# Mutations at the interface of a minibinder with a DUF5615 protein

The target is a DUF5615 domain-containing protein from Methylococcales.

Target sequence: MRFLVDAQLPIGLARMLQQQGHESFHVDDLKMMQTPDREIYAWAKQNQSVIISKDEDFVILHNADDNPCVLCWIRVGNTRRKDLLEWFERLLPLIEEKILAGERLLELI

Starting binder sequence: QSSYLLVVIFKFADGKSVTLLVDAKNPERLPEIFAREYRKYLRNPRRRELGSVRITLGGEVEEIPADDSAIAAFRRFLRRVLRRLA

In silico complex, binder last:
């Protein structure tokens, strides 16, 4: 799969996904650190990418879209970078399963 | 370190769904998390009417209707699953 990791999340998350065999980018890789959420969403949709973000604004864009891109919404609070990456990596097999089954909005709590 | 992975699928009347992946260390936290999320999606959120909820924990699956008894149904489901796993 192709993933797009939002600015609030560590670049190491995109690198872990690459190590797992996914085509993954952080918005910094695309020079989009200052890009508005609407434009990031449009890019992800054009490029058939799964957005990973903590920002509820992507949920709003997703819900307003008749044919949305897949969104993984991280709802855990402040955590150390290492703990976040380990947590996400633990969930990744189930995330992959649900996306392949056709789920379009995953909330990770 | 062990954890309890609860999967909740909110199925809306328009055919869309939202999937929650809840990774909880203590299963006693799960009823409050479920109740919070259920109430969020039960309240008229942007004209999307909730039809049913599918819950999965510990290999057990249950489909419950979106009505006033759903939180109680979740508590019964959780108690049943935890007894089996004990």
């Amino acid at each position: 799969m192709r993933f797009l990791v939002d600015a609030q999340l560590p670049i190491g998350l995109a690198r872990m996904l690459q190590q797992q065999g996914h085509e993954s980018f952080h918005v910094d890789d695309l020079k989009m650190m200052q890009t508005p959420d609407r434009e990031i969403y449009a890019w992800a949709k054009q490029n058939q990418s799964v957005i990973i973000s903590k920002d509820e604004d992507f949920v709003i864009l997703h819900n307003a879209d008749d044919n949305p891109c897949v969104l993984c919404w991280i709802r855990v609070g402040n955590t150390r970078r290492k703990d976040l990456l380990e947590w996400f990596e633990r969930l990744l097999p189930l995330i992959e399963e649900k996306i392949l089954a056709g789920e379009r909005l995953l909330e990770l709590i | 370190q062990s954890s309890y992975l609860l999967v909740v699928i909110f199925k809306f009347a328009d055919g869309k769904s939202v999937t929650l992946l809840v990774d909880a260390k203590n299963p006693e936290r799960l009823p409050e998390i479920f109740a919070r999320e259920y109430r969020k999606y039960l309240r008229n959120p942007r004209r999307r009417e909730l039809g049913s909820v599918r819950i999965t924990l510990g290999g057990e699956v249950e489909e419950i209707p979106a009505d006033d008894s759903a939180i109680a149904a979740f508590r019964r489901f959780l108690r049943r699953v935890l007894r089996r796993l004990a």

All structures and binding effects described here are computed rather than measured, and may be mistaken.

## The second strand and its neighbours

If the binder is given S17R, L21M, E37L and R46Y, it is predicted to bind the target far worse. On the binder's second strand, Arg17 replaces a hydrogen bond to target Glu103 with a salt bridge, while Met21 keeps leucine's contacts and also reaches target Lys98 and Leu106. In a binder loop, Tyr46 meets target Asn63. In the first helix, however, Leu37 gives up a salt bridge to target Arg75. That loss may contribute, but no single mutation can be blamed.

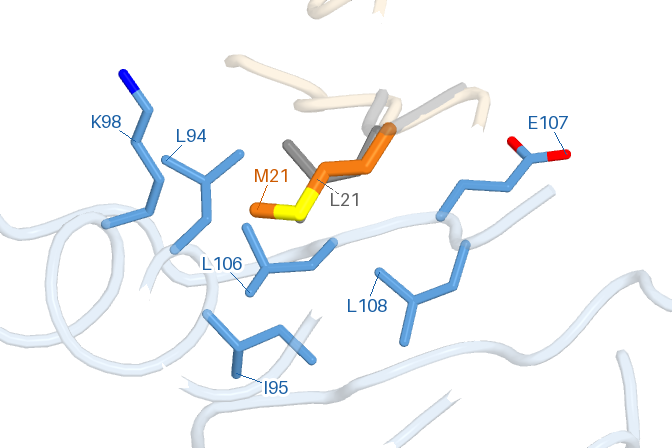
L21M, with the old side chain in gray, the new one in orange, and target residues including Leu94, Lys98 and Leu106 in blue. In every panel, a dashed line is a polar contact in that particular model; some don't hold up in repeat predictions, and the text doesn't count them.

Together, L21F, D23A, E37L and R48K leave the binder's predicted hold far looser than that of the parent sequence. The mutant cannot be placed reliably on the target, so its contacts are unknown. It lacks the acidic side chains that paired with target Arg90 and Arg75, and carries a ring where binder Leu21 fitted against target Leu94, Ile95 and Leu108. Any of these changes could be responsible.

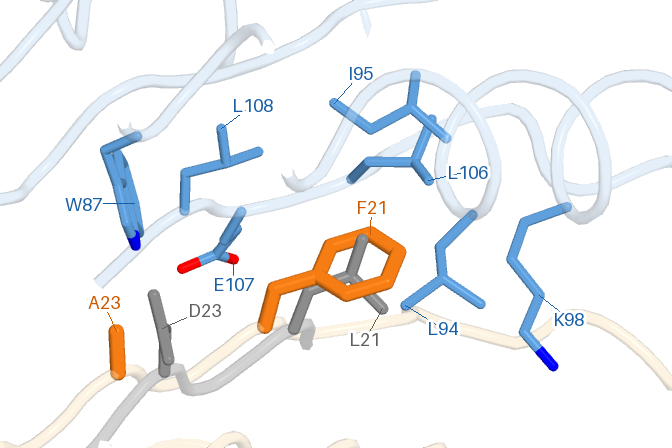
L21F and D23A, shown with target Trp87, Leu94, Ile95 and Leu108.

Set against the parent sequence, the V22L mutant is expected to bind far more weakly. Valine and leucine both rest against target Ile109, so the contacts do not explain the loss. One possibility is that the longer side chain fits poorly here, between binder residues whose backbones bond to the target.

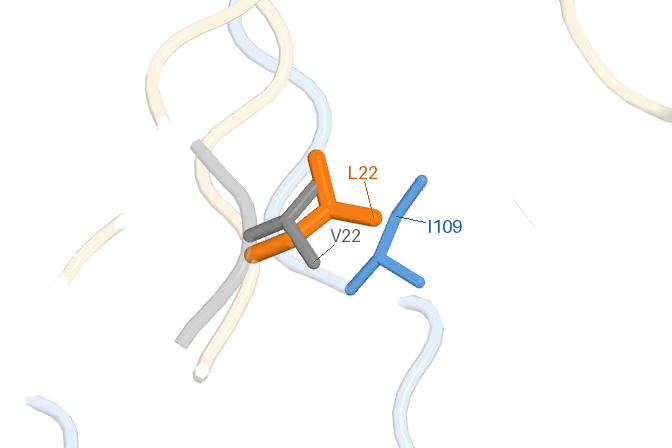
V22L beside target Ile109.

With L21Y, the binder is predicted to bind far worse. Tyr21 gains target Leu91, Lys98 and Leu106 but loses Ile95. Further along the strand, binder Val18 loses contact with target Leu105, and binder Thr19 loses its backbone hydrogen bond to that residue. The bulky ring seems to pry apart the paired strands of binder and target.

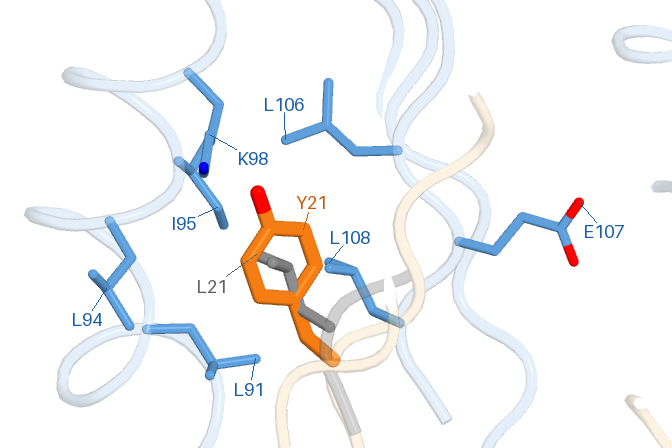
L21Y among target Leu91, Leu94, Ile95, Lys98 and Leu108.

## The charged patch of target Glu103, Glu107 and Arg75

I9T leaves the modelled hold about as it was, and the parent sequence is retained. On the binder's first strand, isoleucine and threonine alike only graze target Glu103. Binder Thr19 stops packing against that glutamate, at no evident cost.

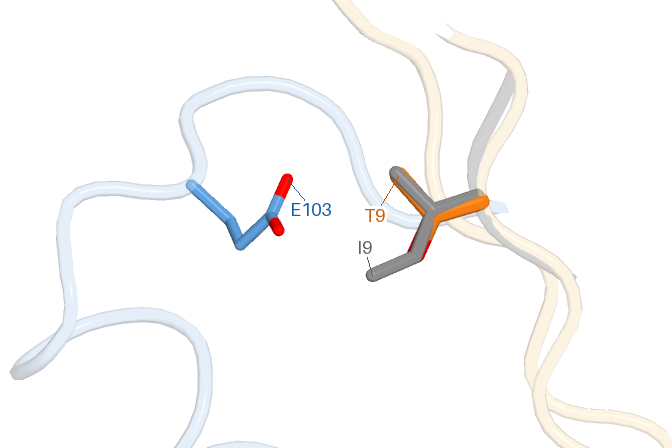
I9T near target Glu103.

Compared with the parent sequence, the K40Y mutant is predicted to bind more weakly. Binder Lys40, in the first helix, forms a salt bridge with target Glu107 while lying near the like charge of target Arg75. Tyrosine makes no lasting contact with the target, which suggests that the salt bridge is worth more than relief from the repulsion.

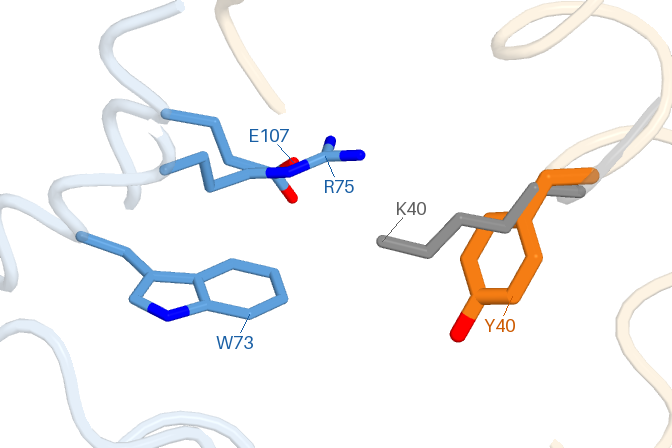
K40Y with target Trp73, Arg75 and Glu107.

If the binder is given V18Y, it is expected to bind far worse. Binder Val18 lies against both Leu105 and Glu107 of the target, whereas tyrosine keeps only Leu105. The salt bridge from binder Lys40 to target Glu107 also disappears, so the large ring probably disturbs the arrangement around this glutamate.

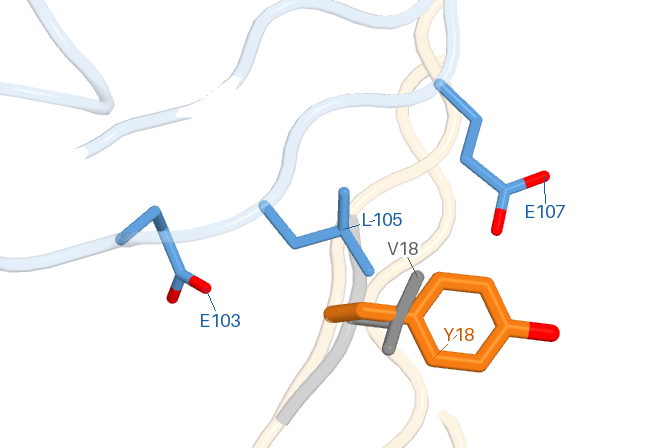
V18Y alongside target Glu103, Leu105 and Glu107.

The combination of S17Y, R36L, E37W and Y41K loosens the predicted hold. Binder Tyr17 and Trp37 replace polar bonds to target Glu103 and Arg75, respectively, with simple packing, and Leu36 removes a positive charge near that arginine. Binder Lys41 takes over from Lys40 the salt bridge to target Glu107, while Thr19 loses its backbone bond to target Leu105. The lost bonds may outweigh the new packing, though the mutations cannot be judged separately.

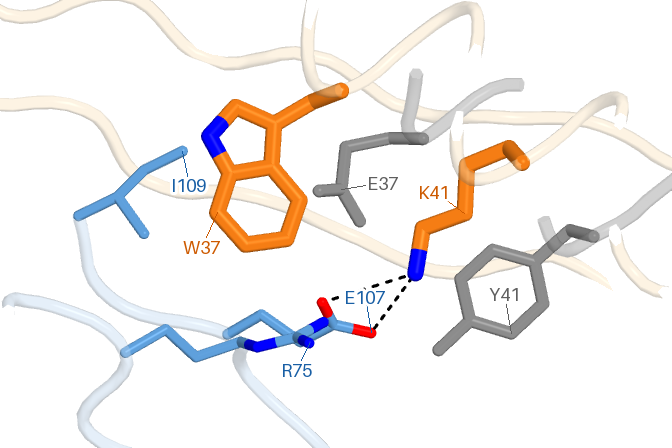
E37W and Y41K with target Arg75, Glu107 and Ile109.

Relative to the parent sequence, the T19A mutant is predicted to bind more tightly. Alanine keeps the backbone bonds to target Leu105 and Glu107, but gives up threonine's hydrogen bond to target Glu103 and its contact with Leu106. Meanwhile, binder Val7 and Ile9 come to rest on target Leu94 and Glu103, respectively. Alanine may let the first strand settle closer, and it avoids the cost of stripping water from a hydroxyl group. This mutant becomes the parent sequence.

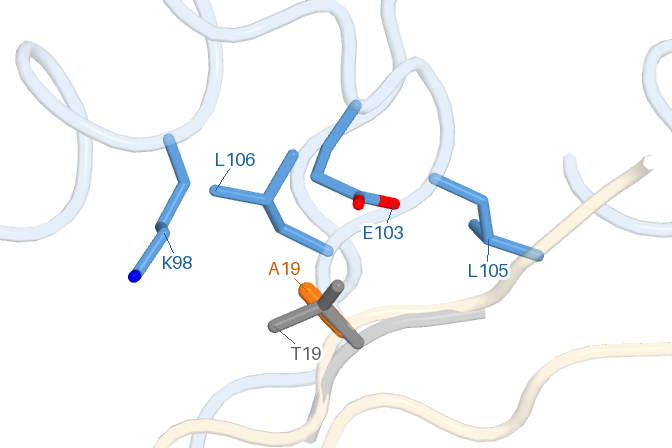
T19A facing target Lys98, Glu103, Leu105 and Leu106.

Given S17K, the new parent sequence is expected to bind worse. Binder Ser17 hydrogen bonds to target Glu103, while lysine lies against it and forms a salt bridge. The contacts alone do not account for the decline, although an exposed ion pair often repays little of the cost of ordering a long side chain.

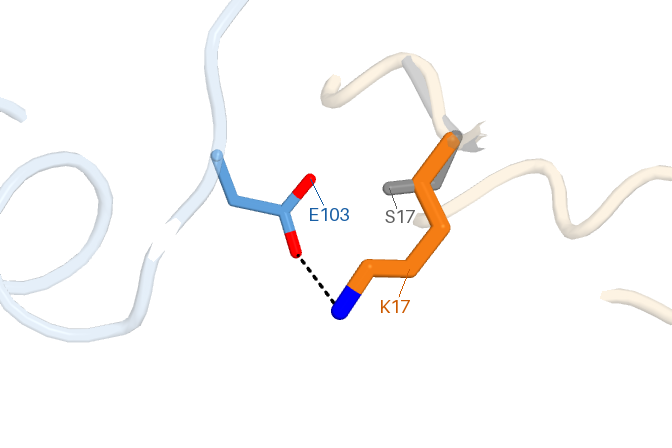
S17K next to target Glu103.

A19S leaves the computed hold looser than that of the parent sequence. Serine restores the hydrogen bond that threonine made to target Glu103, and binder Ile9 loses its packing against that residue. Since both serine and threonine fare worse than alanine, the hydroxyl group is a likelier liability than size.

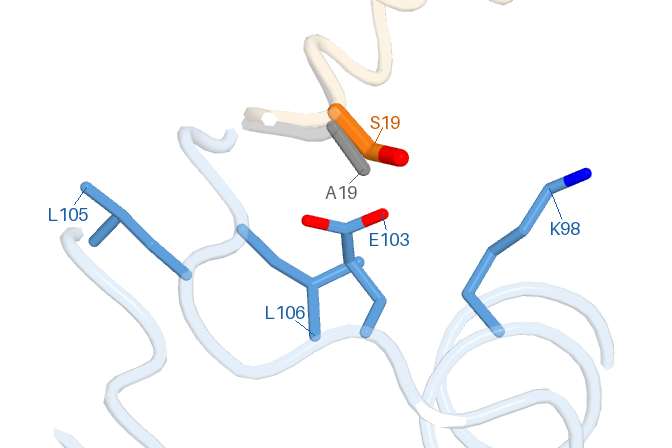
A19S facing target Lys98, Glu103, Leu105 and Leu106.

Against the parent sequence, the mutant carrying I9P, L20F, I33V and Y41R is predicted to bind far more weakly. No dependable binding arrangement emerges for it. In the parent sequence, Leu20 lies against target Glu107 and Ile109, and Tyr41 hydrogen bonds to that glutamate. Those contacts may be upset, or proline, which lacks a backbone amide hydrogen, may disrupt the binder's first strand.

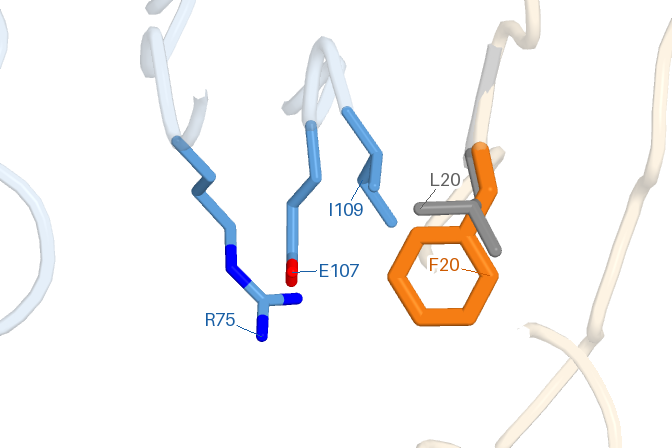
L20F shown with target Arg75, Glu107 and Ile109.

## The binder's sheet against the target's helix and strand

If the binder is given D23P, it is expected to bind about as well as before, and the mutation is not kept. Proline retains aspartate's contacts with target Trp87 and Leu91, but forfeits the salt bridge to target Arg90 and the backbone bond to Ile109. Binder Val7 and Ile9 also lose some packing. The polar bonds at this end of the second strand therefore appear dispensable.

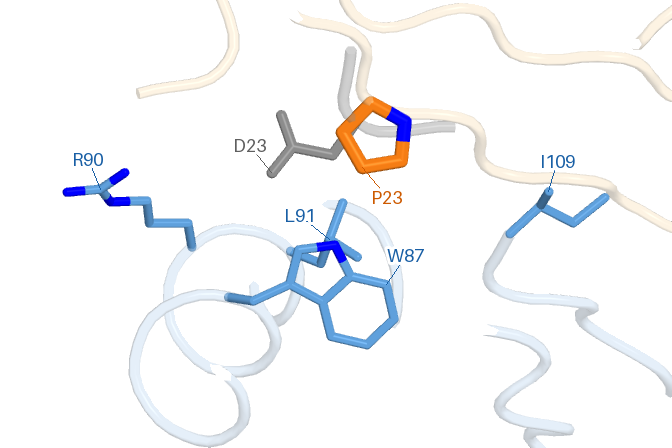
D23P with target Trp87, Arg90, Leu91 and Ile109.

S3D, V7W, K16H and D23V together leave the predicted hold much as it was. The salt bridge to target Arg90 passes from binder position 23 to Asp3, and binder Trp7 adds a contact with target Leu106. His16 loses lysine's faint contact with the target's Asp65 and Asp66, while binder Leu5 and Leu21 part from target Leu94. Gains and losses plausibly cancel, and the parent sequence stands.

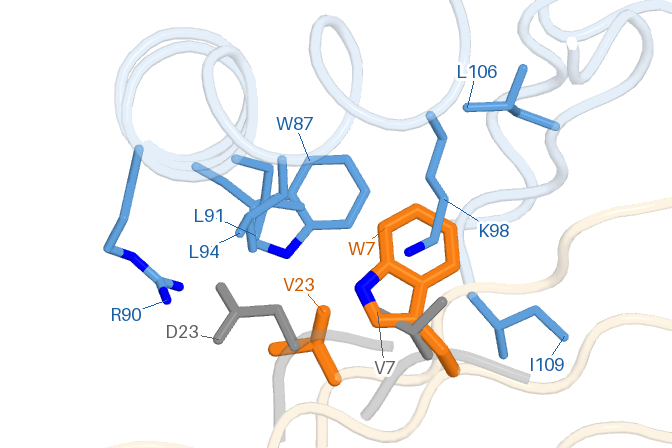
D23V and V7W with target Arg90, Leu91, Leu94, Lys98 and Leu106.

The L21I mutant and the parent sequence are predicted to bind about equally, so leucine stays. Isoleucine preserves the backbone bonds to target Glu107 and Ile109 and the contacts with Leu94 and Leu108, though it no longer reaches Ile95. Binder Asp23 gains a hydrogen bond to target Trp87. Unlike tyrosine, an aliphatic residue of leucine's size seems to fit without straining the strand pairing.

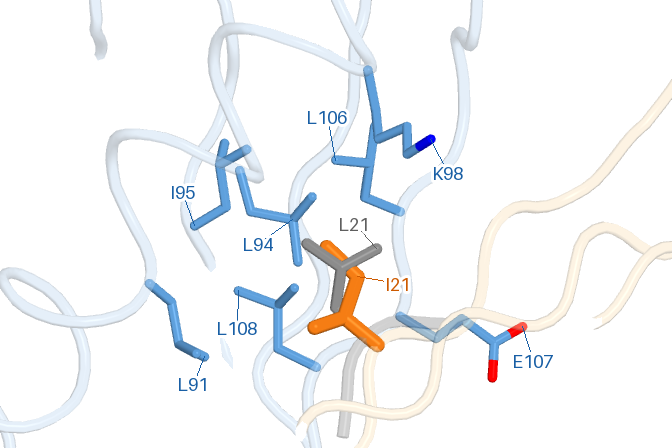
L21I among target Leu94, Ile95, Glu107 and Leu108.

With I9Y, the binder is expected to bind worse. Tyrosine keeps isoleucine's contact with target Glu103 and adds a hydrogen bond to it. Binder Lys16 and Arg48 gain bonds to the target backbone, while Leu5 loses target Leu94. These contacts do not clearly explain the decline, but, as at binder position 19, a hydroxyl directed at Glu103 brings no predicted benefit.

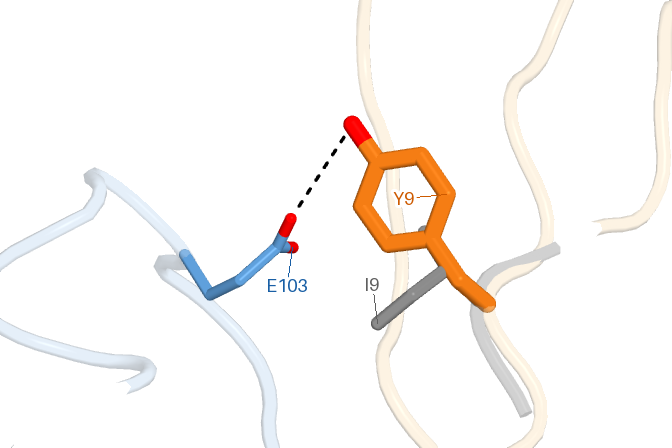
I9Y beside target Glu103.

A19V, V22A, K40R and R54E leave the modelled hold about the same and are not carried forward. Binder Val19 adds contact with target Leu106, Ala22 still touches target Ile109, and Arg40 preserves the salt bridge to target Glu107. Binder position 54 makes no stable contact in either form. Valine resembles threonine without the hydroxyl, so its tolerance fits a nonpolar preference at position 19, although the other mutations could mask a cost.

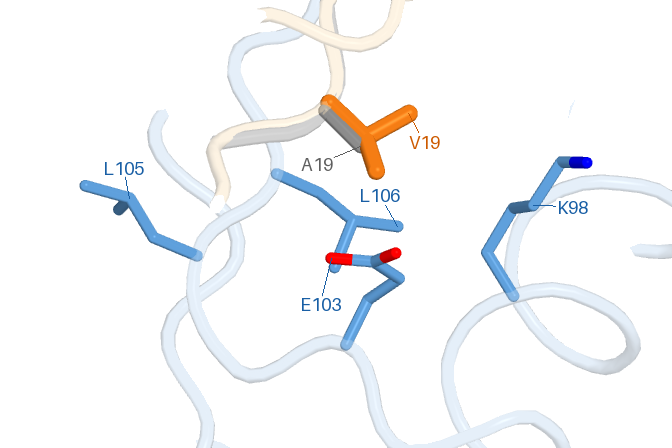
A19V facing target Lys98, Glu103, Leu105 and Leu106.

## The binder's loop and the region around target Asn63

Compared with the parent sequence, the mutant carrying L5K, K16R, P45R and R46Y is predicted to bind more tightly. Binder loop positions 45 and 46, previously without stable contacts, now engage the target. Arg45 lies against target Trp73 and, despite the nearby target Arg75, takes over from binder Lys40 the salt bridge to Glu107. Tyr46 nestles against target Val59, Asn63 and Leu105, with a hydrogen bond to Glu107 and a backbone bond to Asn63. Binder Arg48 also bonds to that asparagine.

Elsewhere, binder Arg16 bonds to the backbone of target His62 and Asp65 and touches Pro68, while binder Lys5 keeps target Leu94 and adds Arg90. The gain probably reflects this broader interface, but cannot be assigned to one mutation. Indeed, R46Y also occurs in the first mutant, which fares far worse. All four mutations are kept.

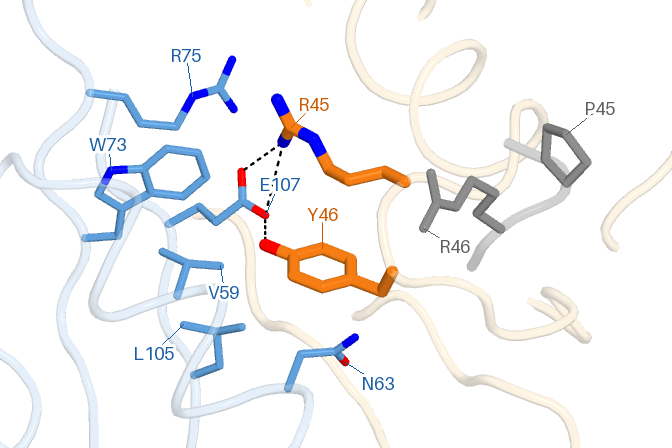
R46Y and P45R, with the old binder laid onto the new pose, beside target Val59, Asn63, Trp73, Arg75, Leu105 and Glu107.

## The interface as a whole

The design with the best predicted binding combines T19A with L5K, K16R, P45R and R46Y.

Final binder sequence: QSSYKLVVIFKFADGRSVALLVDAKNPERLPEIFAREYRKYLRNRYRRELGSVRITLGGEVEEIPADDSAIAAFRRFLRRVLRRLA

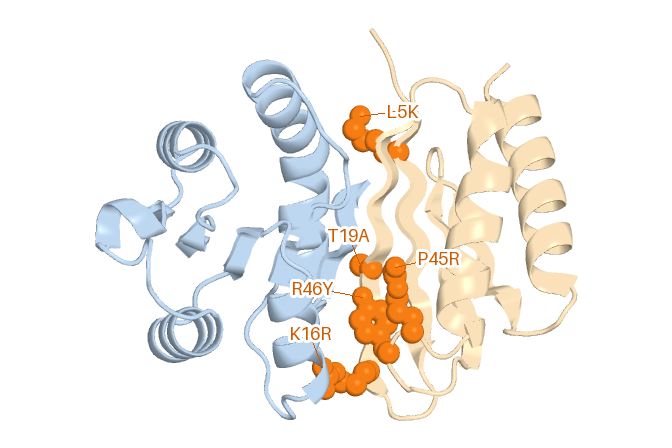
The whole final complex, with the target in pale blue, the binder in pale orange, and side chains that differ from the start as orange spheres.

The predictions favor a binder whose second strand pairs with the backbone of target Leu105, Glu107 and Ile109, chiefly through binder positions 19 and 21. Compact nonpolar side chains suit this strand: valine at 18 and 22, alanine at 19, and leucine or isoleucine at 21, facing target Leu94 and Leu108. Binder position 23 is more permissive.

Around this core, they favor a positive partner for target Glu107, supplied by binder position 40 or 45. Binder Glu37 is probably worth keeping opposite target Arg75, although it is never changed alone. The best design also reaches the target surface from Val59 to Pro68 through Arg16, Tyr46 and Arg48, an extension supported only as part of a set of mutations.

The changes to avoid in the binder are tyrosine at 9, 18, 21 or 40, leucine at 22, lysine in place of Ser17, and a hydroxyl at 19. For this target, an undisturbed strand pairing appears to matter more to predicted binding than added polar bonds to its Glu103.